# Substitutions in a nanobody against an archaeal winged helix domain

A tryptophan set among phenylalanines on a helical surface is the most distinctive feature of this site. The target is the ArnR1-like winged helix-turn-helix domain-containing protein from Candidatus Thermoplasmatota; domains of this fold commonly bind DNA. The binder is a nanobody. All structures and binding effects described here are computed, not measured.

Target sequence: MKKKRSKSRVVFDVLSIIAQEDKCTVSIILRRANVSYSVFKEIEENLKKKNLIEVKTNGGKSIYKITKDGKEFLKEWRKFKRLMELYGLEP

Starting binder sequence: QVQLQESGGGLVQPGGSLRLSCAASGSISSFDVLGWYRQAPGKQRELVAAISSDDGAAYADSVKGRFTISRDNAKNTVYLQMNSLKPEDTAVYYCTAINLEELSLYWGQGTQVTVSS

Folding the sequences together gives this model.
């Protein structure tokens, strides 16, 4: 993969992975989104602040889940992205 | 917190034109994308036009060539110029904005457009 992702694309990828995984862990996110732990923690803090994800910790293990607001945000973001990509544009 | 308010809707005959406006309570230059959705009775909401921060514009096939999205950052306003209107364009039109850095999604209240003889 040679293409450099924008910050918004990295956030989109992280949120999408959390939406897809039943038991979404930090290691799954880091691997699938190809991001460092420090970059992820910054993204995580913003996603939690906006109530787009929630995190539940059991026995020191954190599980990530998308919220209803996160699903709506992701759904609408995908619609804009899809339409604009038909015109060679990125949001 | 930004609020979006649409105006310019109304009743128009087929073949006519309308210009919708969407006034923002704050700066629209901070939004990464701005767009117009519409929802006809009994139908799903459809994204019909979008404009990026670089003024790149995209349109759904159903409105391409007839609708033009634009914006005026100084007035914090987004526009939808609708030409060659058809009865099928009858819908409530909603202004939408996304700020990707703040992870914020905003909706207007909607304005009714009716295209009828």
């Amino acid at each position: 993969m040679k293409k450099k992702r924008s910050k918004s694309r990295v956030v989109f990828d992280v949120l999408s992975i959390i939406a897809q995984e039943d038991k979404c862990t930090v290691s799954i996110i880091l691997r699938r989104a190809n991001v460092s732990y420090s970059v992820f923690k910054e993204i995580e803090e913003n996603l939690k602040k906006k109530n787009l994800i929630e995190v539940k910790t059991n026995g020191g293990k954190s599980i990530y889940k998308i919220t209803k607001d996160g699903k709506e945000f992701l759904k609408e973001w995908r619609k804009f992205k899809r339409l604009m990509e038909l015109y060679g544009l990125e949001p | 917190q930004v609020q979006l308010q649409e105006s310019g809707g109304g009743l128009v005959q087929p073949g006519g034109s309308l210009r919708l406006s969407c006034a923002a309570s704050g700066s629209i230059s901070s939004f990464d994308v701005l767009g117009w959705y519409r929802q006809a009775p009994g139908k799903q909401r459809e994204l019909v036009a979008a404009i990026s921060s670089d003024d790149g514009a995209a349109y759904a096939d159903s409105v391409k060539g007839r609708f033009t999205i634009s914006r005026d950052n100084a007035k914090n306003t987004v526009y939808l110029q609708m030409n060659s209107l058809k009865p099928e364009d009858t819908a409530v039109y909603y202004c939408t904005a996304i700020n990707l850095e703040e992870l914020s999604l905003y909706w207007g209240q909607g304005t009714q457009v009716t295209v009828s003889s």

Numbering is sequential along each chain. The tryptophan is the target's Trp77, flanked by Phe73 and Phe80, with Met84 and Tyr87 further along and Glu72 and Glu76 adding negative charge. In the starting model, the binder's CDR3 covers much of this surface: Ile98 lies against Phe73, Trp77 and Phe80, while Leu103 reaches Asn46, Leu47, Leu52 and Phe73. CDR2 covers Met84 and Tyr87. Each candidate below is compared with the baseline, the best design so far.

## Leu103Ile

The first substitution is in CDR3, where the binder's Leu103 sits in a largely greasy pocket formed by the target's Asn46, Leu47, Leu52 and Phe73. The Leu103Ile variant of the binder is predicted to keep its affinity, and the baseline stays unchanged. Ile103 holds all four contacts and adds Val11. The likely reason is that the two side chains match in size and greasiness.

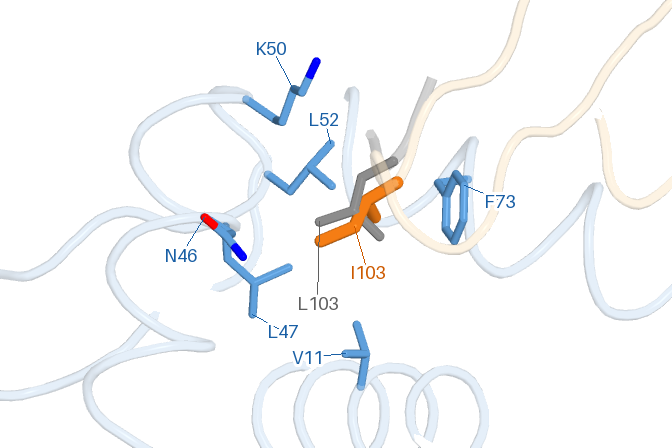
Close-up of Leu103Ile, with the old side chain in gray, the new one in orange and the target's Val11, Asn46, Leu47, Lys50, Leu52 and Phe73 in blue. Throughout, dashed lines are the polar contacts of just the one model drawn; a bond that most other predictions lack is treated as absent in the text.

## Ile98Leu

Also in CDR3, the binder's Ile98 rests on the target's Phe73, Trp77 and Phe80. Here is the model's call for Ile98Leu: predicted binding is up, and the substitution is carried forward. Leu98 keeps only Phe73 as a firm contact in this model, and the binder's Leu105 loses Glu72. The contacts therefore do not explain the gain; leucine's different branching may simply suit the surface better.

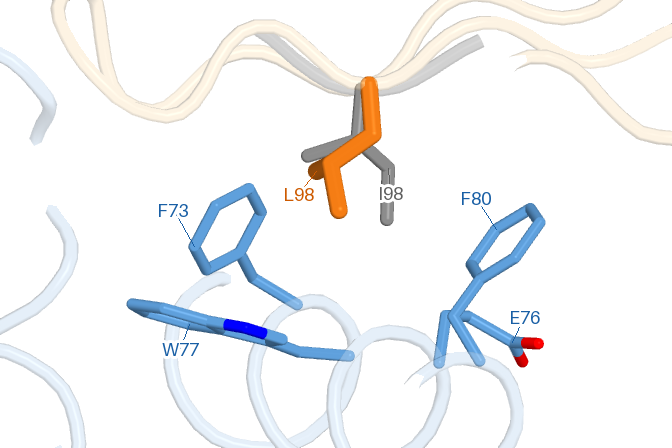
Close-up of Ile98Leu with the target's Phe73, Glu76, Trp77 and Phe80.

## Val33Tyr/Leu34Val/Leu100Tyr

Three substitutions arrive together. In CDR1, Val33 touches the target's Phe80, Met84 and Pro91, and Leu34 only grazes Phe80. In CDR3, Leu100 lies against Ser8, Trp77 and Pro91. By the model's reckoning, the Val33Tyr/Leu34Val/Leu100Tyr variant is a stronger binder than the baseline, which it replaces.

Tyr33 contacts Phe80, Lys81 and Met84 and hydrogen-bonds to Glu90. Tyr100 keeps Ser8 and Trp77, while Val34 still only grazes Phe80. Tyrosine can pair an aromatic face with a polar group, which plausibly suits this mixed surface, but the gain belongs to the trio and cannot be divided.

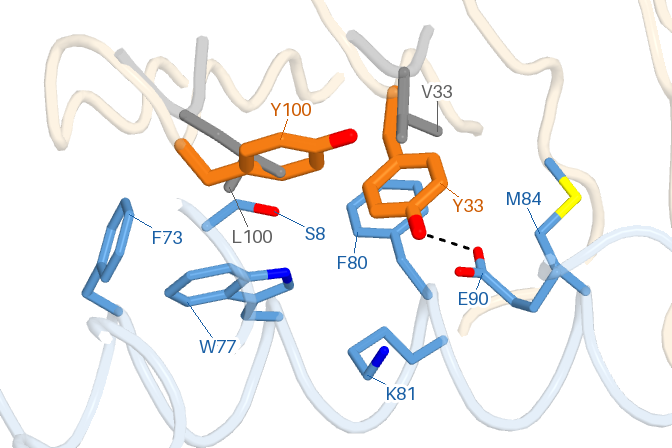
Close-up of Val33Tyr and Leu100Tyr with the target's Ser8, Phe73, Trp77, Phe80, Lys81, Met84 and Glu90.

## Tyr59Thr/Thr96Tyr/Leu103Ile

In CDR2, the binder's Tyr59 packs against the target's Tyr87 and hydrogen-bonds to it through its backbone. In CDR3, Thr96 sits on Phe80, and Leu103 now reaches Lys50 as well as its earlier partners. The Tyr59Thr/Thr96Tyr/Leu103Ile variant of the binder is predicted to lose a great deal of affinity, so the baseline stands.

Thr59 keeps the backbone bond and adds another hydrogen bond to Tyr87, but no longer packs there. Tyr96 touches Glu76 and Phe80; Ile103 gains Val11 and drops Lys50. Losing an aromatic ring at position 59 may contribute, though the three effects are not separable.

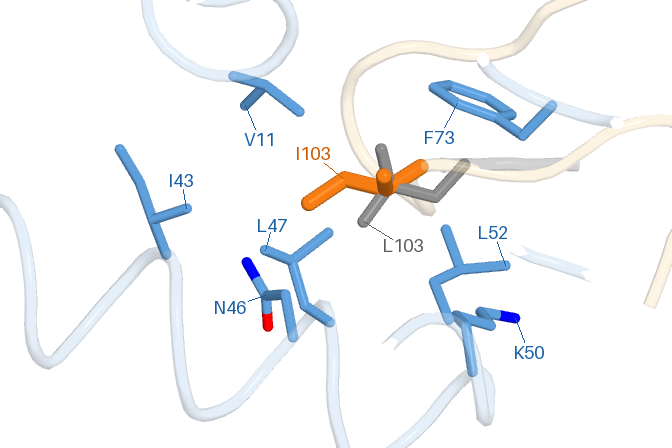
Close-up of Leu103Ile with the target's Val11, Ile43, Asn46, Leu47, Lys50, Leu52 and Phe73.

## Ala57Thr

Ala57, in CDR2, lies at the margin of the interface, in only slight contact with the target's Tyr87 and Leu89. Here is the model's call for Ala57Thr: predicted binding is flat, and the baseline is retained. Thr57 makes the same slight contacts. A modest increase in size and polarity appears to matter little at this margin.

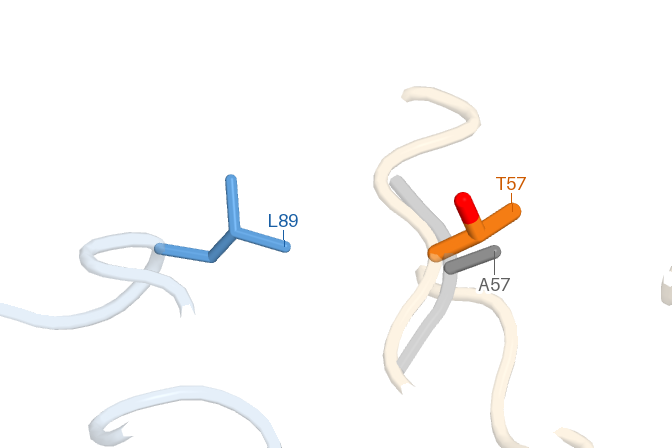
Close-up of Ala57Thr with the target's Leu89.

## Tyr59Gly/Thr96Ile/Leu98Asp

This candidate changes Tyr59, which packs on the target's Tyr87, Thr96, which sits on Phe80, and Leu98, which in the current baseline spans Phe73, Glu76, Trp77 and Phe80. By the model's reckoning, the Tyr59Gly/Thr96Ile/Leu98Asp variant is a far weaker binder than the baseline, which remains in place.

The model cannot settle on a reliable arrangement, so no new contacts can be described. A negative charge at position 98, facing aromatic residues and Glu76, is a plausible contributor, but the combination does not isolate it.

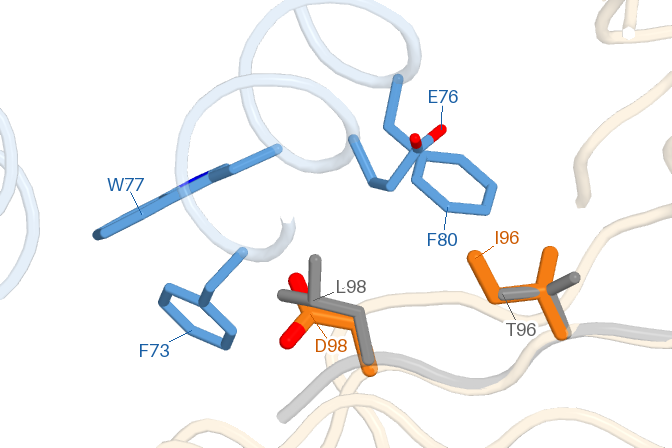
Close-up of Leu98Asp and Thr96Ile, laid onto the earlier design's pose, with the target's Phe73, Glu76, Trp77 and Phe80.

## Tyr59His/Leu103Gln/Leu105Gln

Here Tyr59 changes again, together with two CDR3 leucines: Leu103, in its pocket around the target's Leu47, Leu52 and Phe73, and Leu105, against Glu72, Phe73 and Glu76. The Tyr59His/Leu103Gln/Leu105Gln variant of the binder is predicted to lose much of its affinity, and it is not carried forward.

His59 only brushes Leu83 and Tyr87, without the former backbone bond. Gln103 touches Val11, Asn46 and Leu47 but leaves Lys50, Leu52 and Phe73; Gln105 leaves Glu72. Polar glutamines are probably a poor match for the greasy parts of this surface, although His59 may share the blame.

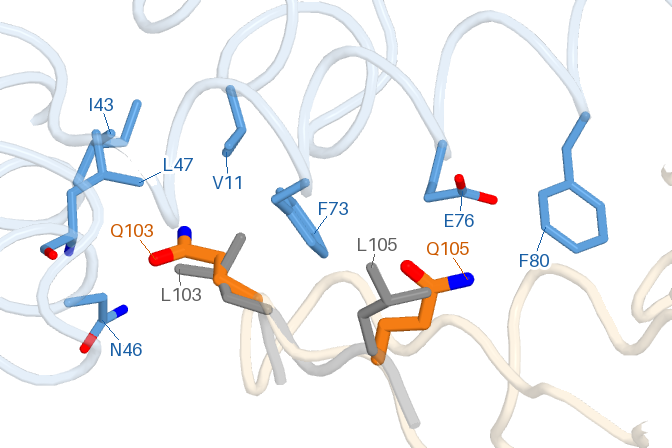
Close-up of Leu103Gln and Leu105Gln with the target's Val11, Ile43, Asn46, Leu47, Phe73, Glu76 and Phe80.

## Thr96Phe

Thr96 in CDR3, a small residue packed on the target's Phe80, is now changed alone. Here is the model's call for Thr96Phe: predicted binding is sharply down, leaving the baseline as it was. No reliable placement of Phe96 emerges, so its contacts are unknown. The likely problem is bulk: a large ring may not fit where threonine does, even though its neighbour is aromatic.

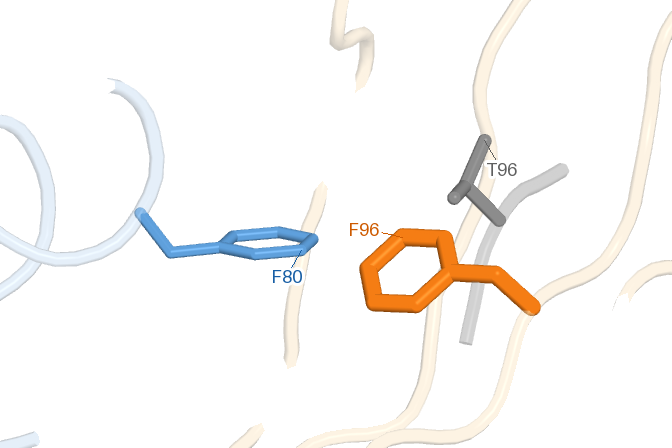
Close-up of Thr96Phe with the target's Phe80.

## Ser30Gly/Ser52Asn/Ala57Thr

Ser30, in CDR1, has no steady contact with the target. In CDR2, Ser52 only skims Met84, and Ala57 lies at the margin near Tyr87 and Leu89. By the model's reckoning, the Ser30Gly/Ser52Asn/Ala57Thr variant is as good a binder as the baseline, which is kept.

Asn52 now packs firmly against Met84, plausibly because it is longer than serine. Gly30 still touches nothing steadily, and Thr57 remains marginal. The added contact brings no visible benefit in this combination.

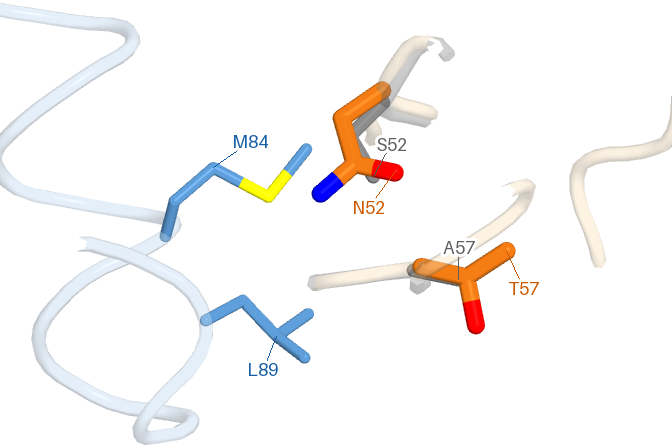
Close-up of Ser52Asn and Ala57Thr with the target's Met84 and Leu89.

## Phe31Met/Asp32Ser/Ser52Asn

Ser52Asn returns with two CDR1 substitutions. Neither Phe31 nor Asp32 steadily touches the target, and Ser52 again only skims Met84. The Phe31Met/Asp32Ser/Ser52Asn variant of the binder is predicted to gain affinity and becomes the baseline.

Asn52 packs on Met84 as before, while Met31 and Ser32 remain without steady contacts. Because the same Met84 contact accompanies a flat result in the preceding candidate, it does not readily account for this gain. The contacts leave the cause open.

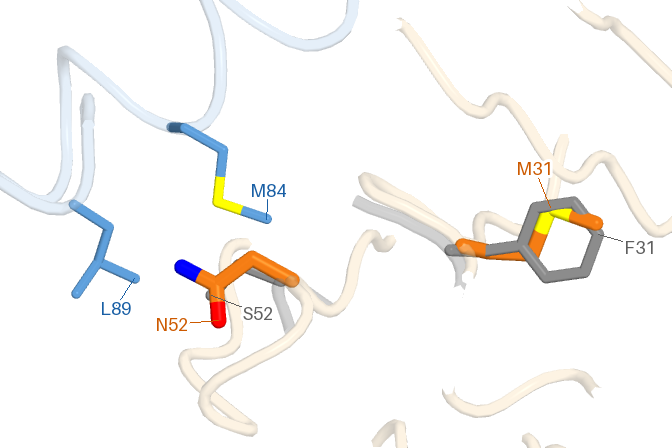
Close-up of Ser52Asn and Phe31Met with the target's Met84 and Leu89.

## Gly35Thr

Gly35, in CDR1, just reaches the target's Phe80. Here is the model's call for Gly35Thr: predicted binding is far down, and the baseline does not change. Thr35 touches Phe80 no more firmly, but its surroundings differ. The binder's Leu47 loses Lys79 and Phe80, and Tyr33 exchanges Met84 for Pro91. Asn52 gains Phe80 and a side-chain hydrogen bond to the backbone of Glu90, without rescuing the prediction. The added bulk probably disturbs neighbouring binder residues.

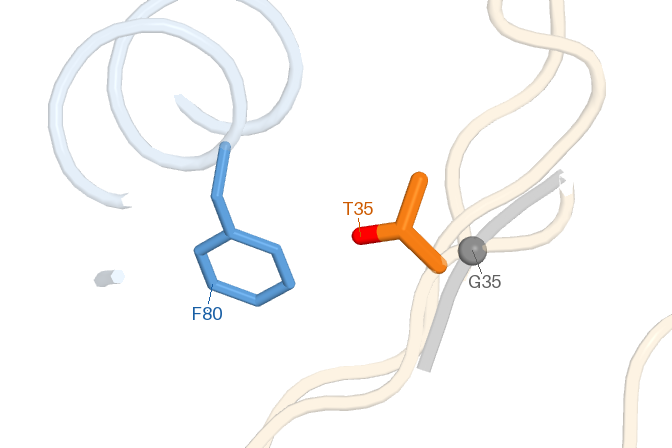
Close-up of Gly35Thr with the target's Phe80.

## Tyr33Glu/Tyr59Phe/Asn99Met

Tyr33 in CDR1 packs on the target's Phe80 and Met84, Tyr59 in CDR2 holds Tyr87, and Asn99 in CDR3 grazes Phe73. By the model's reckoning, the Tyr33Glu/Tyr59Phe/Asn99Met variant is a much weaker binder than the baseline, which stays.

Glu33 still reaches Phe80 and Met84 and adds Pro91. Phe59 retains both the packing and the backbone bond to Tyr87, while Met99 has no steady contact. Elsewhere, the binder's Trp107 loses its hydrogen bond to Glu72. Placing a charge against greasy Phe80 and Met84 is a plausible cost, but it is not tested alone.

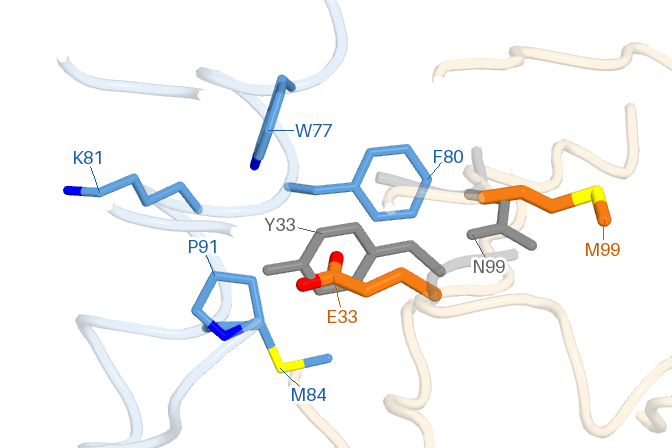
Close-up of Tyr33Glu and Asn99Met with the target's Trp77, Phe80, Lys81, Met84 and Pro91.

## Leu103Ile in the current baseline

Leu103Ile is tried alone again, now in a binder altered elsewhere. Leu103 touches the target's Asn46, Leu47, Lys50, Leu52 and Phe73. The Leu103Ile variant of the binder is predicted to lose affinity, and leucine is retained. Ile103 keeps every contact except Leu47. That lost greasy contact may contribute; in the starting binder, where the swap is neutral, isoleucine keeps it.

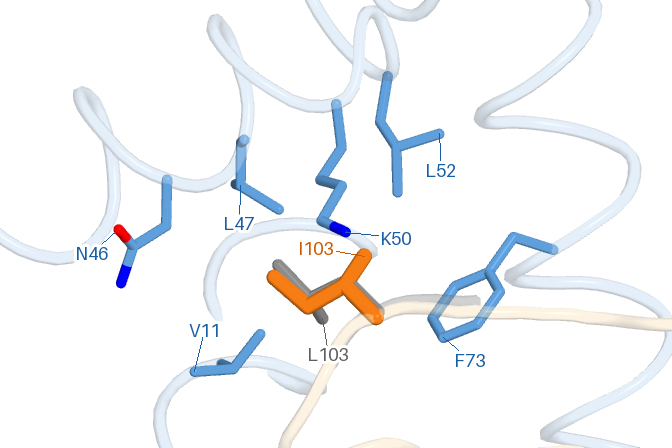
Close-up of Leu103Ile with the target's Val11, Asn46, Leu47, Lys50, Leu52 and Phe73.

## Ala58Ser/Leu98Met/Leu103Ile

Ala58 in CDR2 packs on the target's Leu83, Met84 and Tyr87. It changes alongside Leu98, which covers Phe73, Glu76, Trp77 and Phe80, and Leu103 in its pocket. Here is the model's call for Ala58Ser/Leu98Met/Leu103Ile: predicted binding is far down, so the baseline persists.

Ser58 keeps its contacts. Met98 loses Phe80, and Ile103 gives up Lys50 and Leu52 while gaining Val11. Reduced greasy contact in CDR3 may be responsible, with the individual shares unknown.

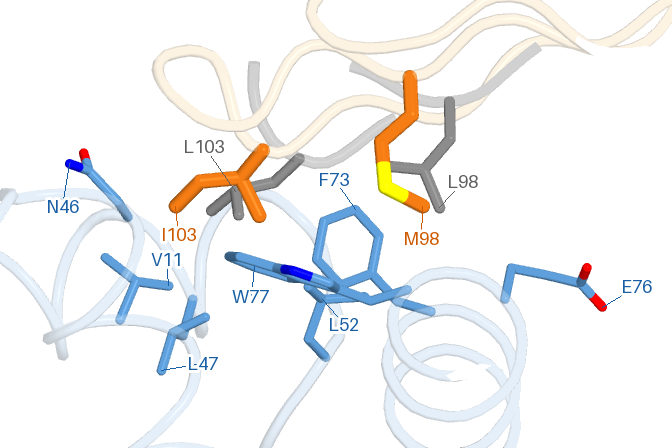
Close-up of Leu103Ile and Leu98Met with the target's Val11, Asn46, Leu47, Leu52, Phe73, Glu76 and Trp77.

## Ser29Ala

Ser29, in CDR1, has no steady contact with the target. By the model's reckoning, the Ser29Ala variant is as good a binder as the baseline, which is left unchanged. Ala29 makes no steady contact either, consistent with a small change away from the interface.

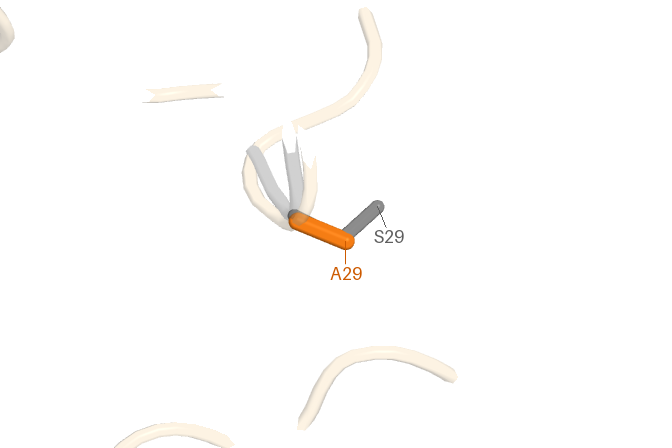
Close-up of Ser29Ala, with no target residue close enough to be drawn.

## Met31Phe/Asn52Ser/Leu98Ile

This candidate restores the starting residues at three positions. Met31 has no steady target contact, Asn52 packs on Met84, and Leu98 covers Phe73, Glu76, Trp77 and Phe80. The Met31Phe/Asn52Ser/Leu98Ile variant of the binder is predicted to lose affinity heavily, and it is not adopted.

Phe31 remains without contact, Ser52 only skims Met84, and Ile98 loses Glu76. The direction agrees with the earlier gain from Ile98Leu alone, but the size of this drop cannot be assigned to one position.

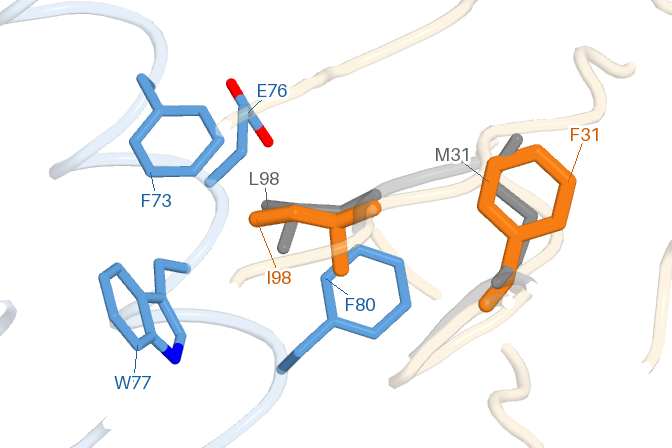
Close-up of Leu98Ile and Met31Phe with the target's Phe73, Glu76, Trp77 and Phe80.

## The final design

The best design overall is the baseline set by Phe31Met/Asp32Ser/Ser52Asn. Together with Ile98Leu and Val33Tyr/Leu34Val/Leu100Tyr, it carries seven substitutions and is predicted to bind far better than the starting nanobody.

Final binder sequence: QVQLQESGGGLVQPGGSLRLSCAASGSISSMSYVGWYRQAPGKQRELVAAINSDDGAAYADSVKGRFTISRDNAKNTVYLQMNSLKPEDTAVYYCTALNYEELSLYWGQGTQVTVSS

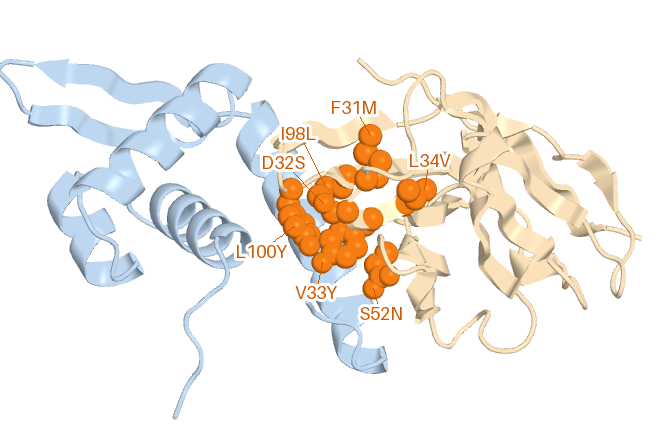
The whole final complex, with the target in pale blue, the binder in pale orange and the side chains that differ from the start as orange spheres.

## What this target wants from a binder

The predictions favor a greasy CDR3 centre over the target's Phe73, Trp77 and Phe80. Leucine at binder position 98 has the clearest support, since it improves on isoleucine when changed alone; methionine and aspartate appear only in losing combinations. At 103, leucine is the safer choice: isoleucine alone ranges from neutral to worse with the background, and glutamine appears only in a losing group.

Small residues matter too. Threonine at 96 is favored over phenylalanine, and glycine at 35 over threonine, both in single tests, so bulk is best avoided there.

Around this core, tyrosine at 33 and 100 belongs to a favorable trio, while glutamate at 33 appears in a losing one. Tyrosine at 59 looks worth keeping against Tyr87, though its replacements are never tested alone. Asparagine at 52 reaches Met84, but its own benefit is unproven. Positions 29 and 57 tolerate the small changes tried, and offer little predicted gain.